Researcher: A cysteine sits in a loop between an arginine and the start of a helix on our target, arsenate reductase (glutaredoxin). The binder is an antibody Fv.

Target: MIQIYHNSRCGKSRECLAFLEDSGKEYEVVKYLENVPTFEELKSIIEKLGIKPIELVRQKEKVWIENFKNQTMSDDLIIQTMLNNPILIERPIVINGKKAVIARPLENAATII

Starting binder: VH: EVKLVESGGGLVKLGGSLKLSCAASGFDFSKEMMSWVRQTPEKRLELVAAISKDGSKAYYPDTVKGLFTISRDNAKNTLYLQMSRLKSEDTALYYCTRALFNSKYQLILAYWGQGTSVTVSS VL: DIVLTQSTSSLSASLGDRVTITCRASQDIDDSLSWYQQRPDGTVKLLIYYEDDLASGVPSRFSGSGSGTDYSLTITNLEQEDIATYFCQQDVDPPDVTFGGGTKLEIK

Computed backbone of the complex, before any changes:
């Protein structure tokens, strides 16, 4: 089952949703701002992405700049910070089994579906 | 080269009607979502109508709902705006636009015509 | 409706300058913001969409930035052809869209 971690107010997230609809493949929408993942779920996603947790953070957000930018943080603390502030999670994320991508650019999603 | 050429503007009396046309070329018109945007004399831009690629769904803001009708003829590559019961606030430059994405999830206006002027006089 | 405010209605600058045009939304629009250039002859061109993606054929001296409610268009190395009025536009919940009031850029 393909999953998209989706923010409907984000244009790139909506573009990716449209791509999945047009593909004809079965998928599930995860509205992560309303249904925040568990620590274990987000950590698993980051492992599938093959990135460090800091690379998933939307570091231009005011909440990050004002509260966290100048701190030395462990990977686990960065993950917990995103869970406490889900707007910080970069979107959209497409997950297909053991593979995941950030669909920025959208073409990344095509490589795993 | 994408081309959008509006026509049908002019001077019209309060309460009158006018039909605008937009001739499209340089792309497959039948595959693209289209819109009308107007610019008031105060230079404000306002969407006045949008239409799906097959013409089956149309959107209007409340300001013109029930007064304006967007339509398309995909065989003629032409977009239309039928305007009724025109008011002084409908005086504007009317642009034909083509969306960047053919999707209900965005409305981003990649291509604009030159505009056709509508003046509503007393 | 989501109101977009471009607090500067008119801006004067010199060729070669760097200018920044701002757009503030009445609520969070999550990077669903586009910028348009309207030249004096009335021609309109999409510059930027999704907050910072350059539209096809737009020079790299144009860039977008911002998040949440606060967005900016930056133009570097101003050229004569950049004389125009610049509009922001949101599409956070399409097809319901609104535009900013515009910022007219003049070159001395």
């Amino acid at each position: 089952m393909i999953q998209i971690y989706h923010n409907s107010r984000c244009g790139k997230s909506r573009e990716c949703l449209a791509f999945l609809e047009d593909s004809g493949k079965e998928y599930e929408v995860v509205k992560y701002l309303e249904n925040v993942p568990t620590f274990e779920e987000l950590k698993s996603i980051i492992e599938k992405l093959g990135i460090k947790p800091i690379e998933l953070v939307r570091q231009k957000e005011k909440v990050w700049i004002e509260n966290f930018k100048n701190q030395t943080m462990s990977d686990d603390l960065i993950i917990q910070t995103m869970l406490n502030n889900p707007i910080l999670i970069e979107r959209p994320i497409v997950i297909n089994g053991k593979k995941a991508v950030i669909a920025r650019p959208l073409e990344n999603a095509a490589t795993i579906i | 080269e994408v081309k959008l050429v509006e026509s049908g503007g002019g001077l019209v009396k309060l309460g009158g009607s006018l039909k605008l046309s937009c001739a499209a070329s340089g792309f497959d018109f039948s595959k693209e979502m289209m819109s009308w945007v107007r610019q008031t004399p105060e230079k404000r831009l306002e969407l006045v109508a949008a239409i799906s690629k097959d013409g089956s769904k149309a959107y209007y803001p409340d300001t013109v709902k029930g007064l304006f009708t967007i339509s398309r003829d995909n065989a003629k590559n032409t977009l239309y705006l039928q305007m009724s019961r025109l008011k002084s606030e409908d005086t504007a430059l009317y642009y034909c636009t083509r969306a960047l994405f053919n999707s209900k999830y965005q409305l981003i206006l990649a291509y604009w015509g030159q505009g056709t002027s509508v003046t509503v006089s007393s | 409706d989501i109101v977009l405010t471009q607090s500067t209605s008119s801006l004067s600058a010199s060729l070669g300058d760097r200018v920044t045009i701002t757009c503030r939304a009445s609520q969070d629009i999550d990077d669903s913001l586009s910028w348009y250039q309207q030249r004096p002859d009335g021609t309109v061109k999409l510059l930027i969409y999704y907050e910072d993606d350059l539209a096809s054929g737009v020079p790299s001296r144009f860039s977008g930035s911002g998040s949440g409610t606060d967005y900016s268009l930056t133009i570097t190395n101003l050229e004569q052809e950049d004389i125009a009025t610049y509009f922001c536009q949101q599409d956070v919940d399409p097809p319901d869209v609104t535009f900013g009031g515009g910022t007219k850029l003049e070159i001395k």

Modeller: All structures and outcomes here come from computed predictions of the interface, with nothing measured in a lab. Numbering is sequential along each chain. Binder residues are marked heavy-chain or light-chain, and the rest are the target's.

Researcher: What does light-chain Y50K, in CDR-L2, do?

Modeller: Predicted affinity is far lower than the starting design's. The tyrosine lies against Gly11, Lys12 and Glu15 and hydrogen-bonds to Glu15. The lysine variant cannot be placed reliably, perhaps because it trades a broad ring for a positive charge beside Lys12.

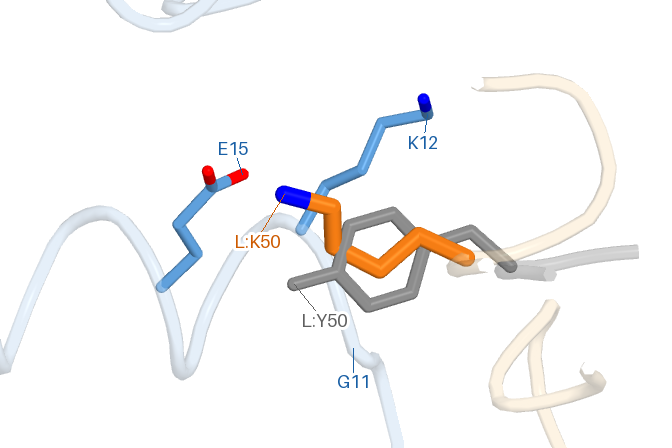
Light-chain Y50K near Gly11, Lys12 and Glu15, with the old side chain gray, the new one orange and target residues blue. The close-ups each come from a single predicted structure, whose polar contacts are dashed; the description keeps to bonds found in a majority of the models.

Researcher: And light-chain Y50F/V92I, spanning CDR-L2 and CDR-L3?

Modeller: It scores far below the start, which remains the current lead. Light-chain Val92 rests against Arg9 and makes a backbone hydrogen bond to Arg14. Isoleucine adds bulk there, while phenylalanine removes the hydroxyl that reaches Glu15. No dependable complex emerges, and either substitution could be responsible.

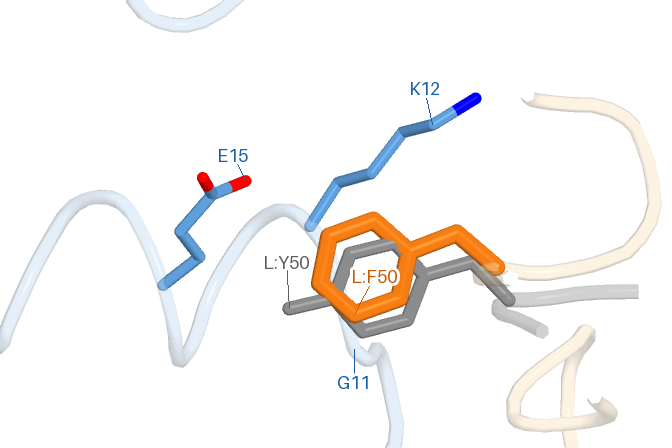
Light-chain Y50F beside Gly11, Lys12 and Glu15.

Researcher: How about heavy-chain Q106N, in CDR-H3, with light-chain V92L?

Modeller: Predicted affinity is much lower. The glutamine only grazes Gly11, Arg14 and Glu15, and asparagine shortens it, while leucine enlarges the side chain facing Arg9. The binding arrangement becomes uncertain, so this round cannot separate their effects.

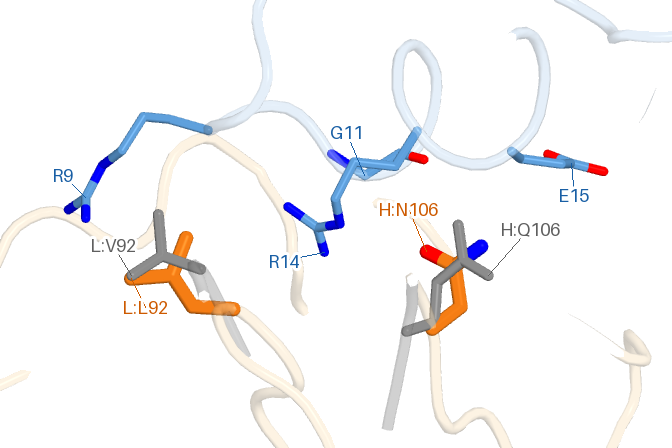
Light-chain V92L and heavy-chain Q106N with Arg9, Gly11, Arg14 and Glu15.

Researcher: What happens with light-chain S32A/Y50W, in CDR-L1 and CDR-L2?

Modeller: It scores about level with the current lead and is not kept. Alanine gives up the serine's hydrogen bonds to Arg14 and the backbone of Arg9 and Gly11. Tryptophan covers the same residues as tyrosine, without the Glu15 bond. Light-chain Asp31 loses its salt bridges to Arg58, Lys60 and Arg91, but heavy-chain Ser103 and Gln106 gain hydrogen bonds to Glu15, which may compensate.

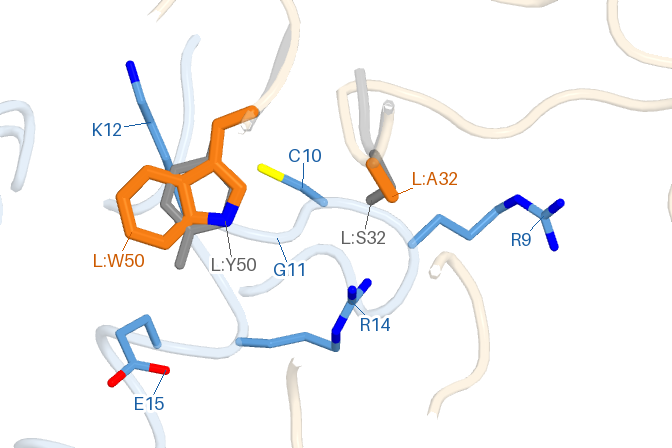
Light-chain S32A/Y50W among Arg9, Cys10, Gly11, Lys12, Arg14 and Glu15.

Researcher: What about heavy-chain Q106R with light-chain D30Q, in CDR-L1?

Modeller: That pair scores far below the current lead. The aspartate hydrogen-bonds to Asn7 and forms a salt bridge with Arg9. Glutamine removes its charge, and arginine adds a positive one near Arg14. Both plausibly suit this basic site poorly, though there is no trustworthy structure to check.

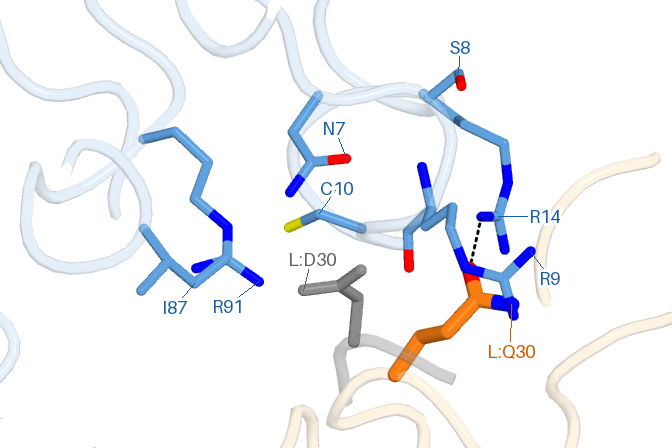
Light-chain D30Q near Asn7, Arg9, Cys10 and Arg91.

Researcher: And heavy-chain Q106K with light-chain D53Q, in CDR-L2?

Modeller: Again predicted affinity is far lower, and the binder's placement is unclear. The aspartate's salt bridge with Lys12 is unavailable to glutamine, and the new lysine could repel Arg14. Neither can be blamed alone.

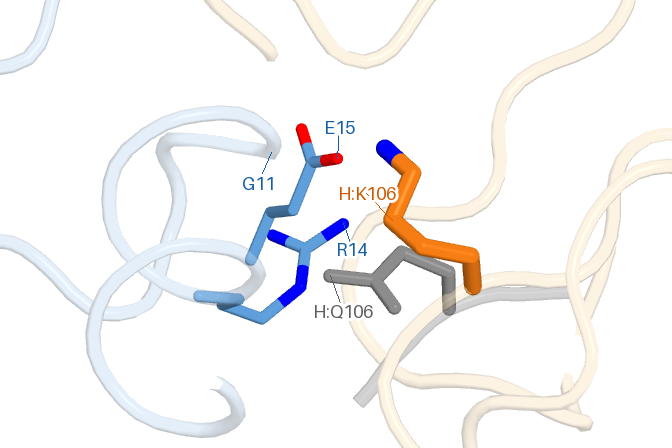
Heavy-chain Q106K beside Gly11, Arg14 and Glu15.

Researcher: How does heavy-chain Y105F, in CDR-H3, fare?

Modeller: It scores far below the current lead. Phenylalanine preserves the backbone hydrogen bond to Arg14 and the packing along Arg14, Leu17, Ala18 and Glu21. Only the hydrogen bond to Glu21 disappears, which suggests that the tyrosine hydroxyl matters as a donor to that carboxylate.

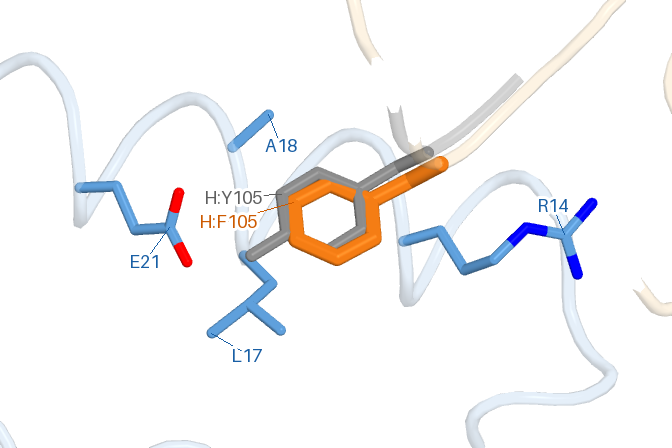
Heavy-chain Y105F against Arg14, Leu17, Ala18 and Glu21.

Researcher: What comes of light-chain S32R/D53Y?

Modeller: Predicted affinity is much lower, with no convincing docked arrangement. Arginine may be too large and too positive for the serine's place by Arg9, Gly11 and Arg14, and tyrosine cannot reproduce the aspartate's charge pairing with Lys12. The starting design still leads.

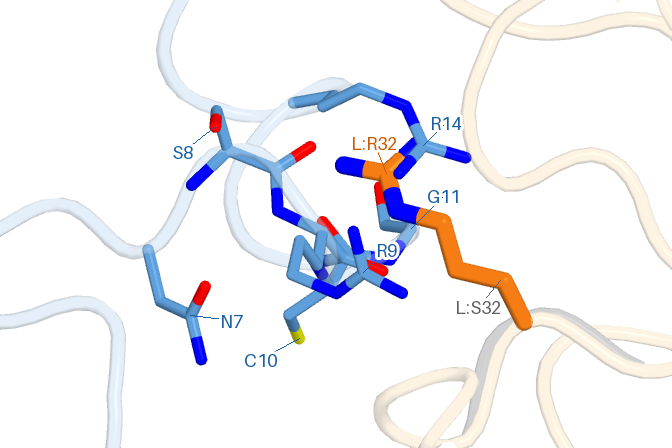
Light-chain S32R, laid onto the earlier design's pose, near Arg9, Cys10, Gly11 and Arg14.

Researcher: How about heavy-chain F101K, in CDR-H3, with light-chain I29V, in CDR-L1?

Modeller: This scores above the start and becomes the current lead, carrying both substitutions forward. Where phenylalanine simply leans on Glu15, lysine forms a salt bridge, although light-chain Tyr50 loses its hydrogen bond to that glutamate. Valine, like isoleucine, hardly reaches Arg9. The new charge pair is a plausible explanation, but it is not tested alone.

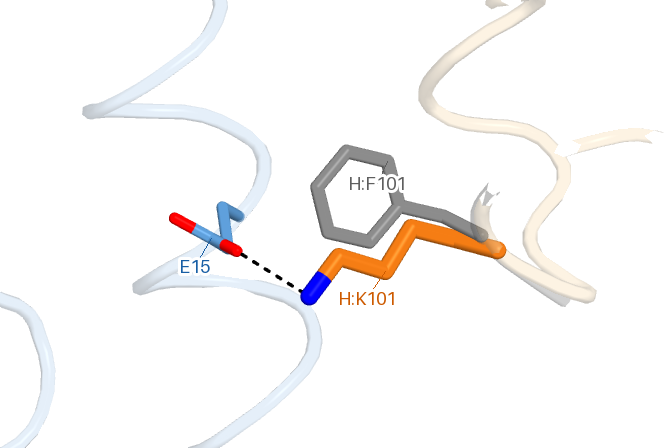
Heavy-chain F101K beside Glu15.

Researcher: What does light-chain P94V, in CDR-L3, do?

Modeller: Predicted affinity is essentially unchanged, so proline stays. It only brushes Arg14, and valine makes no lasting contact. Elsewhere, heavy-chain Gln106 gains a hydrogen bond to the Gly11 backbone, while light-chain Asp30 and Asp31 lose salt bridges to Arg9 and Arg58, respectively. Such shifts may cancel.

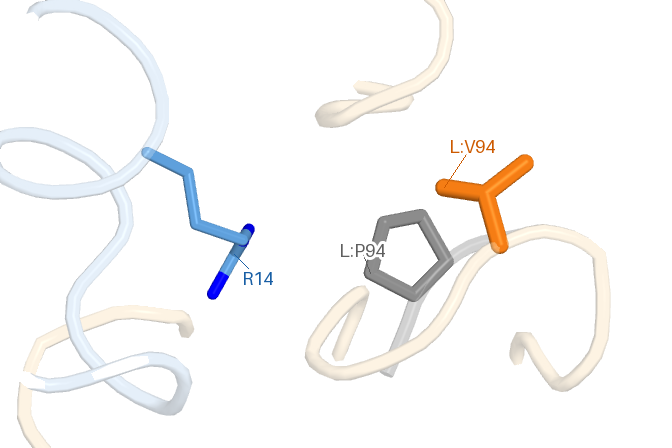
Light-chain P94V near Arg14.

Researcher: And heavy-chain Q106Y with light-chain Y50I?

Modeller: The variant scores far below the current lead. The new tyrosine settles against Glu15, and isoleucine still meets Gly11, Lys12 and Glu15, adding a backbone hydrogen bond to Lys12. Heavy-chain Lys101 switches its salt bridge from Glu15 to Asp22. Losing the light-chain ring may matter, but the contacts don't explain so large a drop.

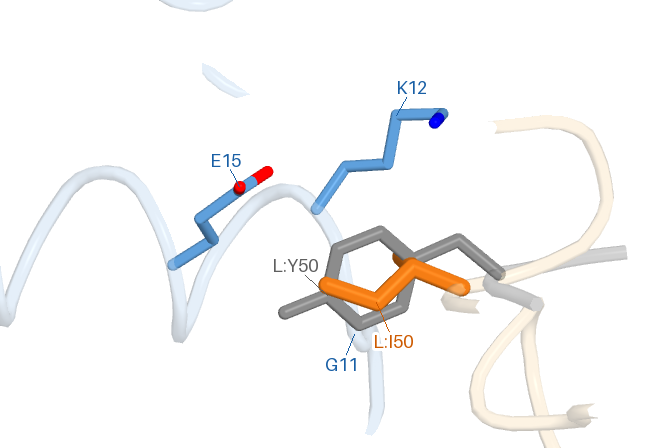
Light-chain Y50I with Gly11, Lys12 and Glu15.

Researcher: What about heavy-chain S103P/Y105Q, both in CDR-H3?

Modeller: Predicted affinity is lower. Glutamine retains the backbone bond to Arg14 and contact with Ala18, but loses the tyrosine's other packing and its Glu21 hydrogen bond. Proline drops the serine's faint contact with Ala18, and light-chain Ser32 loses its bond to Arg14. This fits a preference for tyrosine, though proline may also affect the loop.

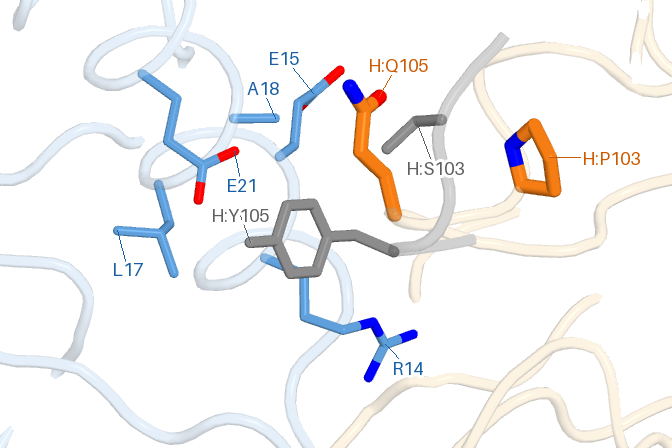
Heavy-chain S103P/Y105Q along Arg14, Glu15, Leu17, Ala18 and Glu21.

Researcher: How does heavy-chain Q106N fare by itself?

Modeller: Predicted affinity is higher, and this becomes the current lead. Where glutamine makes only glancing contact, asparagine fits against Gly11 and Arg14, hydrogen-bonding to Arg14 and the Gly11 backbone. The shorter side chain seems to position its amide better. Heavy-chain Lys104 also gains salt bridges to Glu21 and Asp22, while heavy-chain Lys101 loses its bridge to Glu15. Suspicion for the earlier paired round now falls on light-chain V92L, although the background differs.

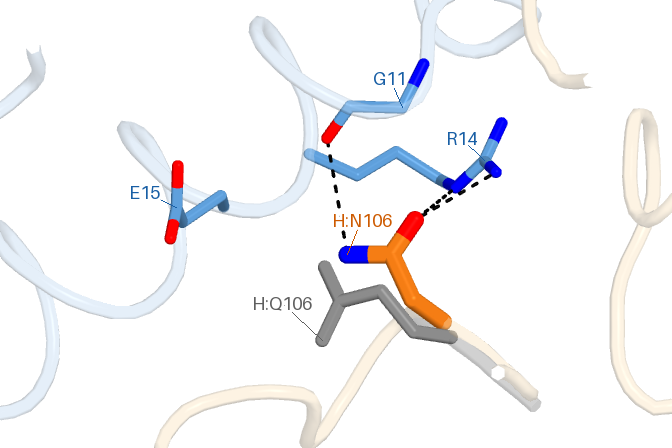
Heavy-chain Q106N beside Gly11, Arg14 and Glu15.

Researcher: And heavy-chain S103T with light-chain D30S?

Modeller: Together they score above the current lead, and both are kept. Threonine, with its extra methyl, reaches Ala18, where serine has no consistent contact. The light-chain serine gives up the aspartate's Arg9 salt bridge, keeps the Arg9 packing and backbone bond to Arg91, and adds an Asn7 hydrogen bond and contact with Cys10. Heavy-chain Lys101 regains Glu15 as heavy-chain Lys104 loses its bridges. The credit cannot be divided.

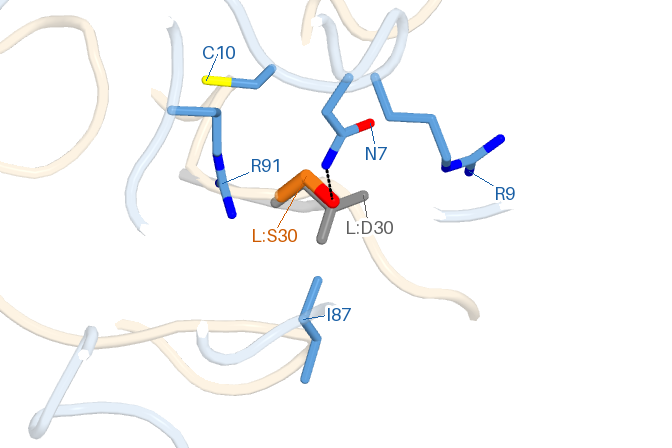
Light-chain D30S among Asn7, Arg9, Cys10, Ile87 and Arg91.

Researcher: Which design is best overall?

Modeller: That last one, whose predicted affinity is far higher than the start's. It carries heavy-chain F101K/S103T/Q106N and light-chain I29V/D30S.

Final binder: VH: EVKLVESGGGLVKLGGSLKLSCAASGFDFSKEMMSWVRQTPEKRLELVAAISKDGSKAYYPDTVKGLFTISRDNAKNTLYLQMSRLKSEDTALYYCTRALKNTKYNLILAYWGQGTSVTVSS VL: DIVLTQSTSSLSASLGDRVTITCRASQDVSDSLSWYQQRPDGTVKLLIYYEDDLASGVPSRFSGSGSGTDYSLTITNLEQEDIATYFCQQDVDPPDVTFGGGTKLEIK

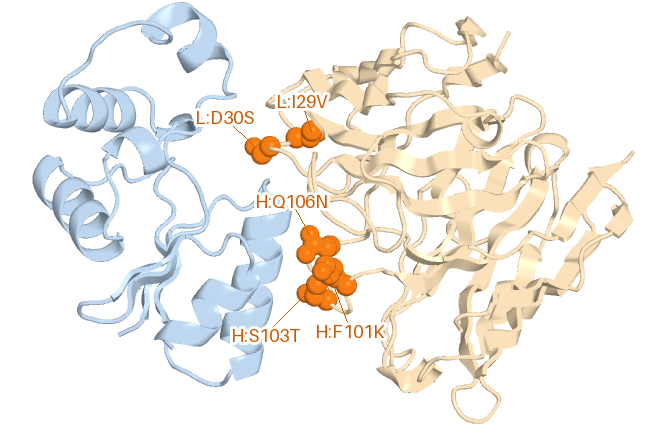
The whole final complex, with the target pale blue, the binder pale orange and side chains that differ from the start as orange spheres.

Researcher: So what does this target want from a binder?

Modeller: The predictions favor acidic residues facing its basic patch. Light-chain Asp28, Asp53 and Asp91 pair with Arg9, Lys12 and Arg14, while light-chain Asp31, Glu51 and framework Asp70 cover Arg58, Lys60, Lys62 and Arg91. Around the cysteine loop, the best design uses small polar serines at light-chain 30 and 32 and a compact valine at light-chain 92. Light-chain 50 appears to prefer a large aromatic: tyrosine, or tryptophan in one pairing.

Along the helix, the clearest preferences, each isolated by a single substitution, are heavy-chain Tyr105, with its hydroxyl on Glu21, and heavy-chain Asn106, with its short amide on Arg14. Heavy-chain Lys101 facing Glu15 and heavy-chain Thr103 against Ala18 have support only from paired rounds.

The predictions argue against removing that hydroxyl. Less certainly, since these changes come in pairs, they disfavor enlarging light-chain Val92, neutralizing light-chain Asp53, and putting bulky or positive residues at light-chain 32 or heavy-chain 106. Added positive charge looks useful where it meets an acid without crowding Arg9, Lys12 or Arg14.